# Fitting a helical minibinder to a YqcC-like domain

A largely nonpolar site with charged edges poses a double problem: a binder must cover the oily surface closely while leaving nearby charges with a partner or with water. Here that site belonged to a YqcC-like domain-containing protein from Gammaproteobacteria, and the binder was a 65-residue miniprotein. All structures, and all verdicts on binding, came from computation rather than measurement.

Target sequence: MVAVLISQPVPTMTSPQNSQALAQAADCVLAVEQAMRDGGLWHTDVPTPAAMASRTPFCADTLAFTEWLQFIFVPRMRELIETGGPLPSASGIAVMAEAKLTGNSSAENLVIEVLAAFDRLVEREAG

Starting binder: MKIEDLTKKELKKLRKRLKKRAKKYGSEDFKIYFGNPKTKKEAEEAVDEYIDFLKKQVKKRRKKQ

Each trial made substitutions in the baseline, the best binder up to that point, and was compared with it.

## 1. L54F/R61M

In the binder's third helix, L54 rested on target V95 and R61 formed a salt bridge with target E98. Predicted affinity fell, and the variant was dropped. No reliable pose emerged, so the extra bulk and the lost charge could not be told apart as causes.

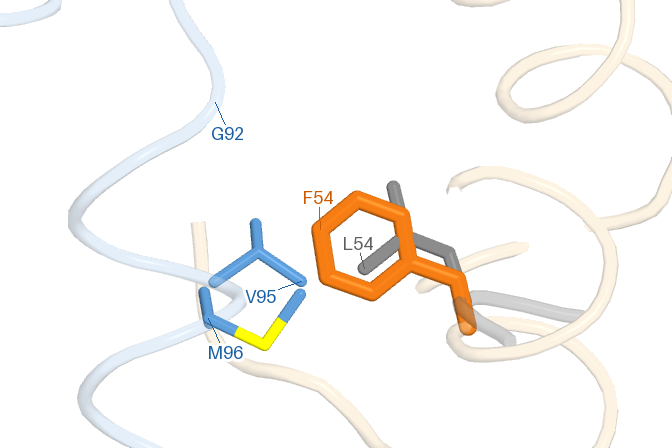
L54F beside target G92, V95 and M96, with the old side chain gray, the new one orange and target residues blue. Here and below, any dashes link polar atoms that lie close in one sampled model; the text counts only contacts that most of the models share.

## 2. D29G

D29, in the second helix, lay against target P88. Its replacement was computed to be favorable, and D29G entered the baseline. Glycine only grazed target L80 and P88, so the gain probably came from removing a carboxylate that was costly to shield from water beside nonpolar residues.

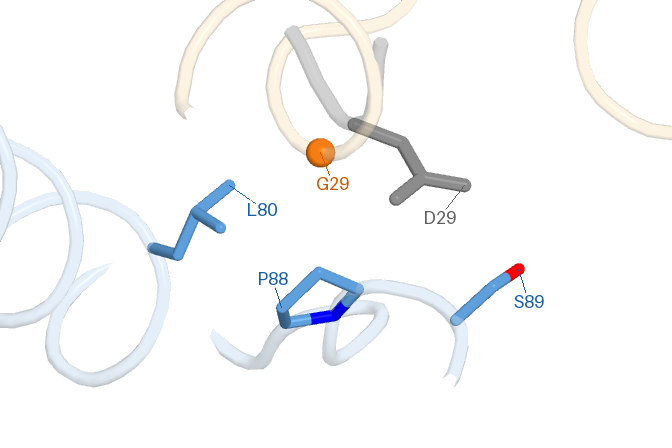
D29G near target L80, P88 and S89.

## 3. Y33F/R61E

Y33, in the second helix, sat among target F58, W68, F73, P88, S91 and I93, while R61 held target E98 by side chain and backbone. Predicted affinity decreased sharply, and the baseline stood. F33 kept several ring contacts but lost the backbone hydrogen bond to target F58, and E61 could form no salt bridge with E98. Either loss may have contributed.

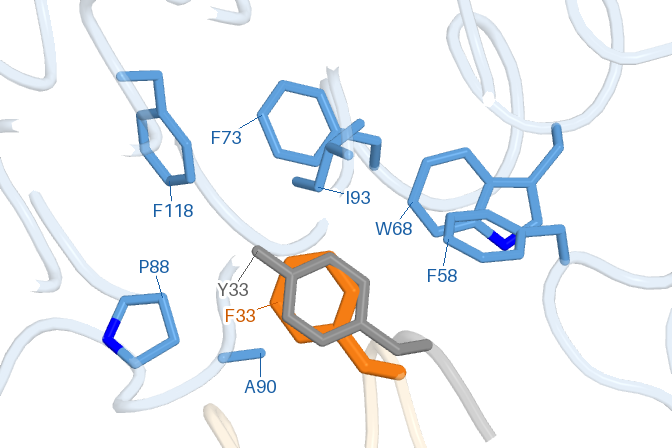
Y33F among target F58, W68, F73, P88 and I93.

## 4. Y25H

Y25, in a binder loop, had no lasting contact with the target. The variant was predicted to bind far more weakly and was discarded. H25 made no lasting contact either. Elsewhere, binder L14 and Y50 left target S91 while new hydrogen bonds formed to target S89. The contacts did not explain the loss, though tyrosine may have supported the binder's own fold.

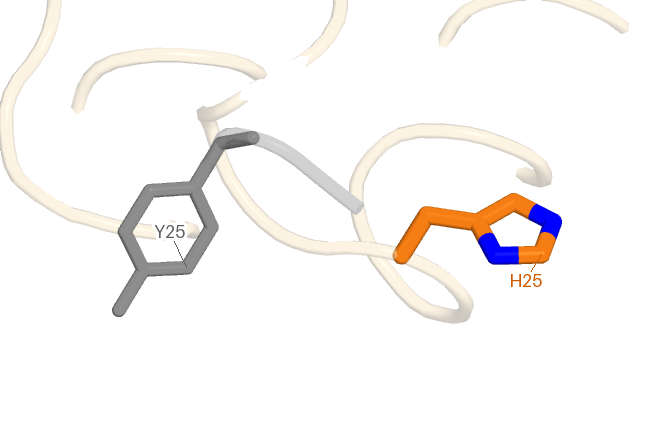
Y25H, with the old binder laid onto the new pose and no target residue close enough to draw.

## 5. A46R/E49V

In the third helix, A46 brushed target R55 and P57, and E49 leaned on P57. Predicted affinity rose greatly, and both substitutions were carried forward. V49 offered the proline a nonpolar partner in place of an acid, a plausible source of the gain. R46 lay along target R55 despite their like charges, and binder E42 lost its salt bridge to that residue. Neither substitution was tested alone.

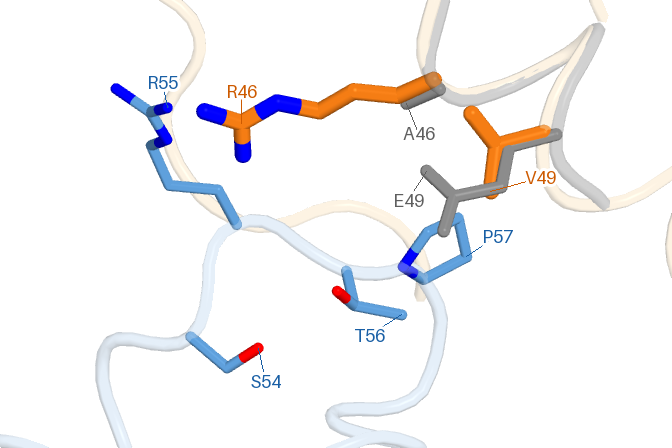
A46R/E49V beside target R55, T56 and P57.

## 6. G29S/I32V/F53Y

Binder G29 grazed target L80 and P88, I32 nestled against target W68, F73, R76 and M77, and F53 covered target M96. The combination was predicted to destabilize the complex and was not kept. S29 met P88 and Y53 stayed on M96, but the shorter V32 only skimmed its neighbors. Looser packing there was a likely cause.

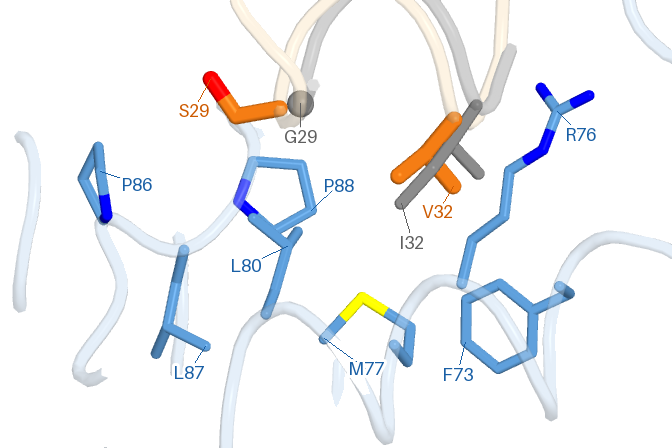
I32V and G29S near target F73, R76, M77, L80 and P88.

## 7. L18K/R21L

In the first helix, L18 touched target S91 and R21 hydrogen-bonded to target S89. A large fall in predicted affinity left the baseline unchanged. L21 settled on target A90, K18 found no steady partner, and binder R17 lost its salt bridge to target E123. Lysine may have been a poor replacement for leucine's close packing.

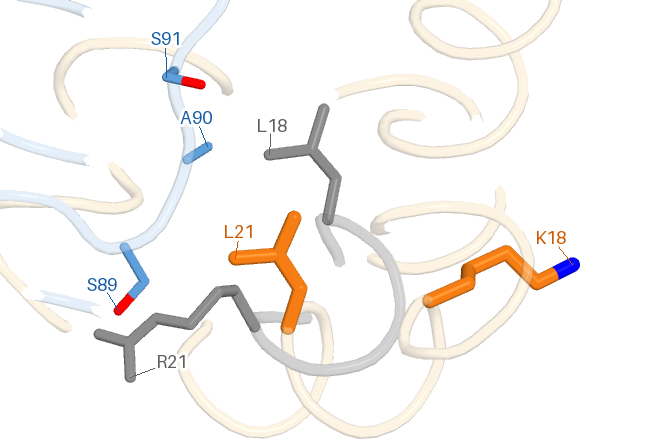
R21L and L18K beside target S89, A90 and S91.

## 8. Y33F/F34L/R46D

Binder Y33 occupied the pocket by target F58 and W68, F34 lay on target P57, and R46 lay on target R55. The set was computed to be strongly unfavorable and was rejected. Without a trustworthy pose, no cause could be assigned, but placing an acid near R55 was evidently not enough to offset the other effects.

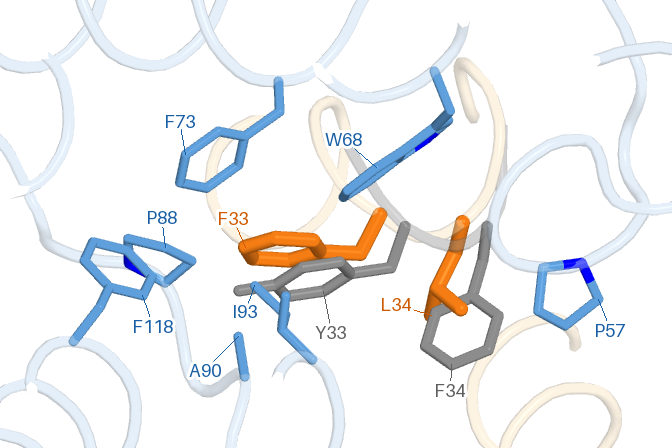
Y33F and F34L near target P57, W68, F73 and P88.

## 9. R21L/Y33F/F34Y

Binder R21 hydrogen-bonded to target S89, Y33 contacted target F58, W68, P88 and S91, and F34 lay on target P57. This variant was predicted to bind more tightly and became the baseline. L21 packed against P88, and Y34 stayed on P57. F33 kept the backbone bond to F58 and added target F73, M77 and I93, suggesting that a ring without a hydroxyl suited this oily pocket. R21L and Y33F had each appeared in losing variants, so their value seemed to depend on the accompanying substitutions.

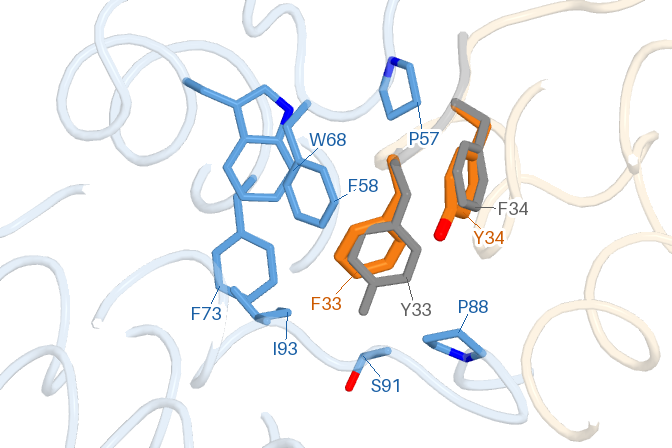
Y33F and F34Y among target P57, F58, W68, F73 and I93.

## 10. I3K/L6V/R61L

Near the binder's N-terminus, I3 packed on target E98 and bonded to it through the backbone, while L6 grazed target V95. R61 formed its salt bridge with E98. Predicted affinity dropped steeply, and none was retained. The pose shifted: K3 scarcely reached E98, V6 lost contact and L61 merely rested on the acid. Losing both polar attachments to E98 may have loosened this edge.

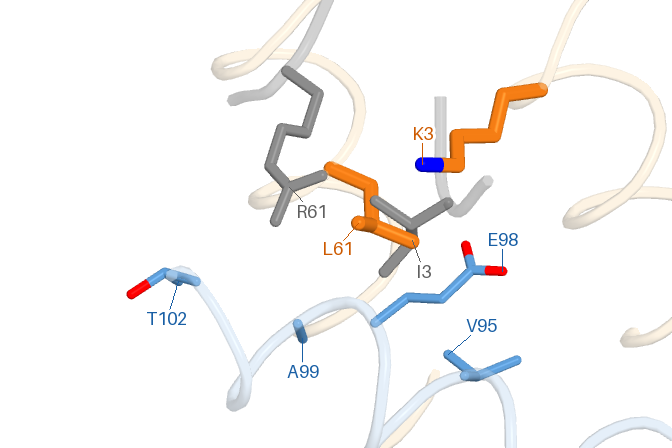
R61L and I3K near target V95, E98, A99 and T102.

## 11. L6A/L14V/F33Y

Binder L6 and L14 lightly touched target V95 and G92, respectively, and F33 filled the aromatic pocket. The substitutions were predicted to destabilize the complex severely and were set aside. Both shortened side chains lost contact. Y33 gained a hydrogen bond to target S91 but gave up target F73 and M77, perhaps a poor exchange, although the trimmed leucines could also have weakened the fold.

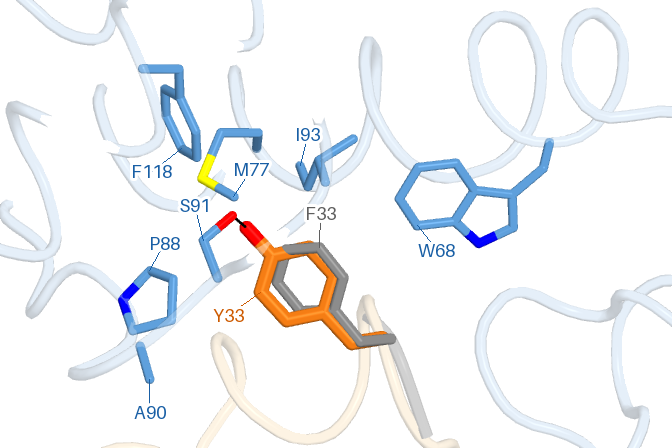
F33Y among target W68, M77, P88, S91 and I93.

## 12. L18F/R46T/F53M

Binder L18 lay on target A90 and S91, R46 on target R55, and F53 on target M96 and A99. Predicted affinity decreased greatly, so the baseline held. F18 kept the same partners, T46 moved to target P57, and M53 exchanged A99 for target P57 and A60. Binder L21 also left target P88. Contacts remained plentiful and pointed to no single cause.

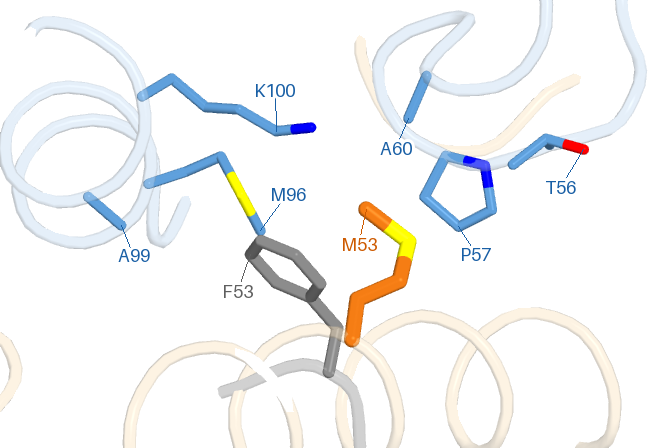
F53M near target P57, A60, M96 and A99.

## 13. F53H/R61Q

Binder F53 spanned target M96 and A99, and R61 paired with target E98. The pair was computed to be highly unfavorable and was not adopted. H53 retained only M96, and Q61 had no stable contact. A smaller, more polar ring probably covered this nonpolar patch less well, with the lost salt bridge a possible further cost.

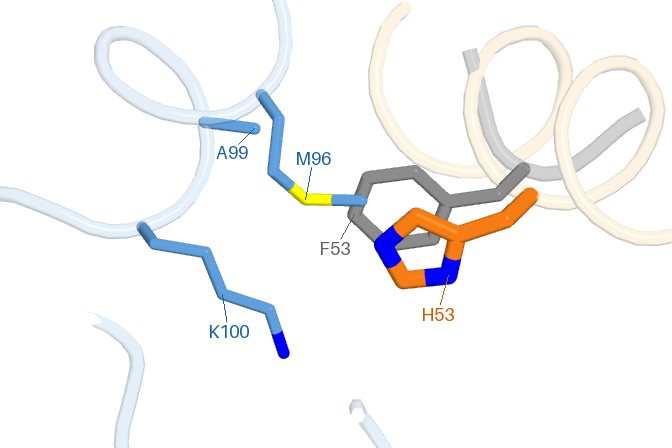
F53H beside target M96, A99 and K100.

## 14. L21W/E42D/Y50H

Binder L21 touched target P88, and E42 again formed a salt bridge with target R55. Y50 covered target P57, F58 and M96 and hydrogen-bonded to the backbone of target G92. Predicted affinity was essentially unchanged, and the baseline stayed. W21 spread onto target S89 and A90, D42 kept the bridge, and H50 kept the packing but lost the hydrogen bond. Gains and losses may have canceled.

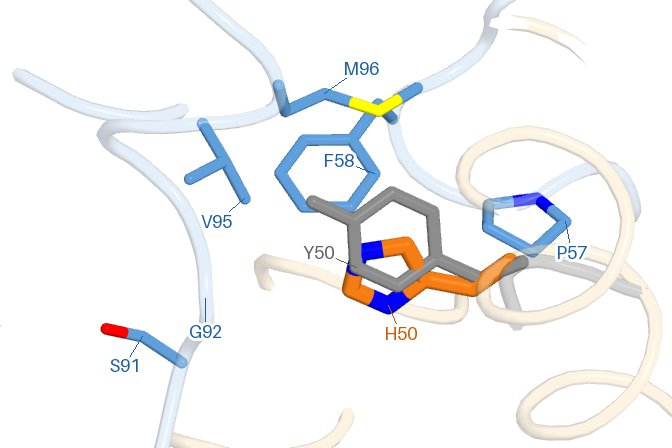
Y50H among target P57, F58, G92 and M96.

## 15. I3L/R61E

Binder I3 and R61 both engaged target E98. The variant was predicted to bind about as tightly as the baseline, which it did not replace. L3 preserved the backbone bond to E98 and packed on target A99, E61 made no steady contact, and binder R17 regained its bridge to target E123. The R61 salt bridge thus appeared dispensable in this setting, which cautioned against blaming earlier losses on it alone.

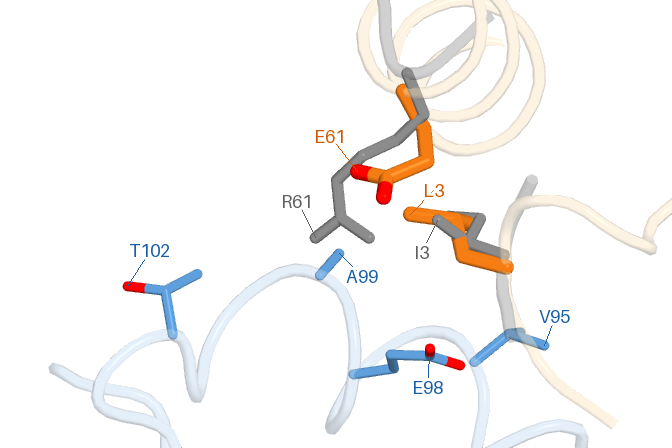
I3L/R61E near target V95, E98, A99 and T102.

## 16. I3Y/K20T/E28Y

Binder I3 contacted target E98, K20 grazed target S89, and E28 formed a salt bridge with target R76 while touching target L80. Predicted affinity fell heavily, and the variant was abandoned. No dependable pose was found. Crowding at position 3 and removal of the E28 charge were both possible causes.

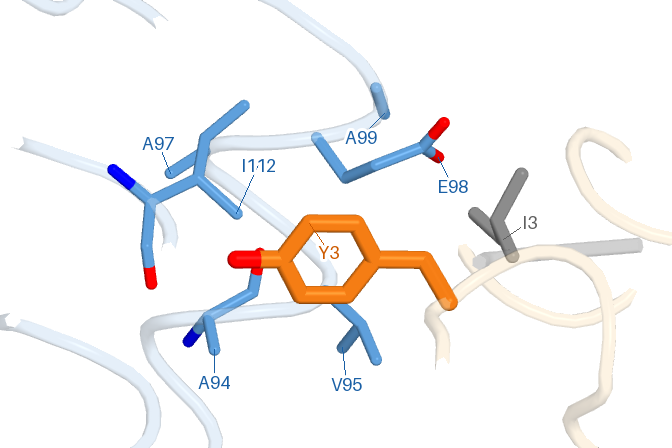
I3Y near target V95, E98 and A99, with the variant laid onto the earlier design's pose.

## 17. V49P/Q57K

In the third helix, V49 lay on target P57 and Q57 on target A99. The variant was predicted to bind much more weakly and was not kept. Its pose was uncertain. Proline lacks the amide hydrogen that a helix needs and may have distorted this one, though Q57K could have contributed.

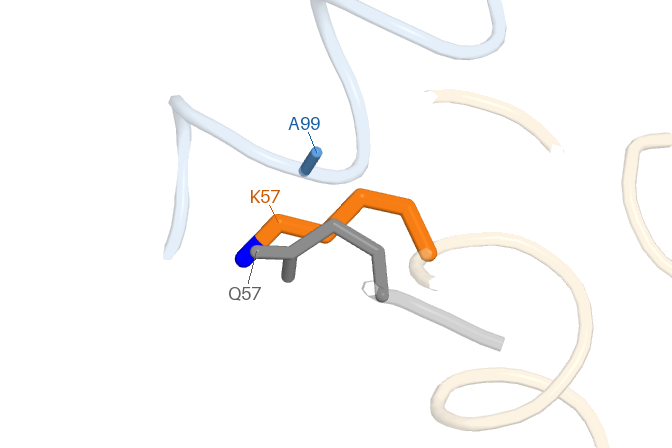
Q57K beside target A99.

## What the target wants from a binder

The best design came from trial 9 and carried R21L/D29G/Y33F/F34Y/A46R/E49V. Its interface was modelled with confidence, and its predicted affinity was far above that of the starting binder.

Final binder: MKIEDLTKKELKKLRKRLKKLAKKYGSEGFKIFYGNPKTKKEAEERVDVYIDFLKKQVKKRRKKQ

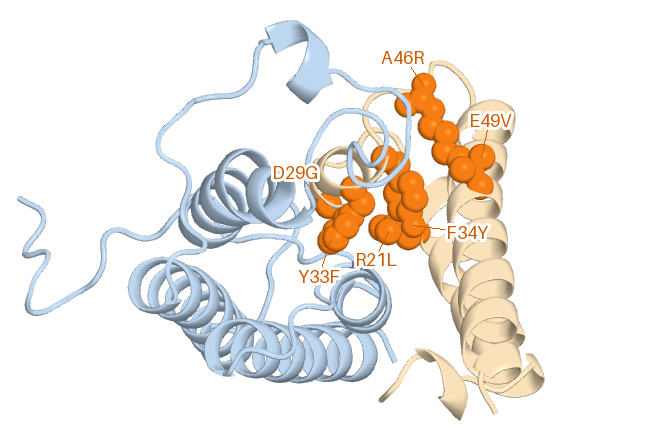
The final complex, with the target pale blue, the binder pale orange and side chains that differ from the start as orange spheres.

The predictions favored a nonpolar center. Binder F33 filled the pocket lined by target F58, W68, F73, M77 and I93, supported by its backbone hydrogen bond and by the full-length isoleucine at 32. Aromatic rings at binder 34 and 50, with valine at 49, surrounded target P57. Binder F53 and L54 covered target M96, A99 and V95, while leucines at 18 and 21 lined the target loop from P88 to S91.

At the rim, the favored design paired binder E28, E42 and R61 with target R76, R55 and E98, although the last pair could be lost without evident cost. Charge alone was a poor guide, since binder R46 sat beside target R55.

Single substitutions gave the clearest evidence: the predictions favored glycine over aspartate at binder 29, and tyrosine over histidine at 25, away from the interface. Less certainly, since these came in combinations, they argued against acid at 49, smaller or more polar side chains at 32 and 53, lysine at 18, and proline within the third helix.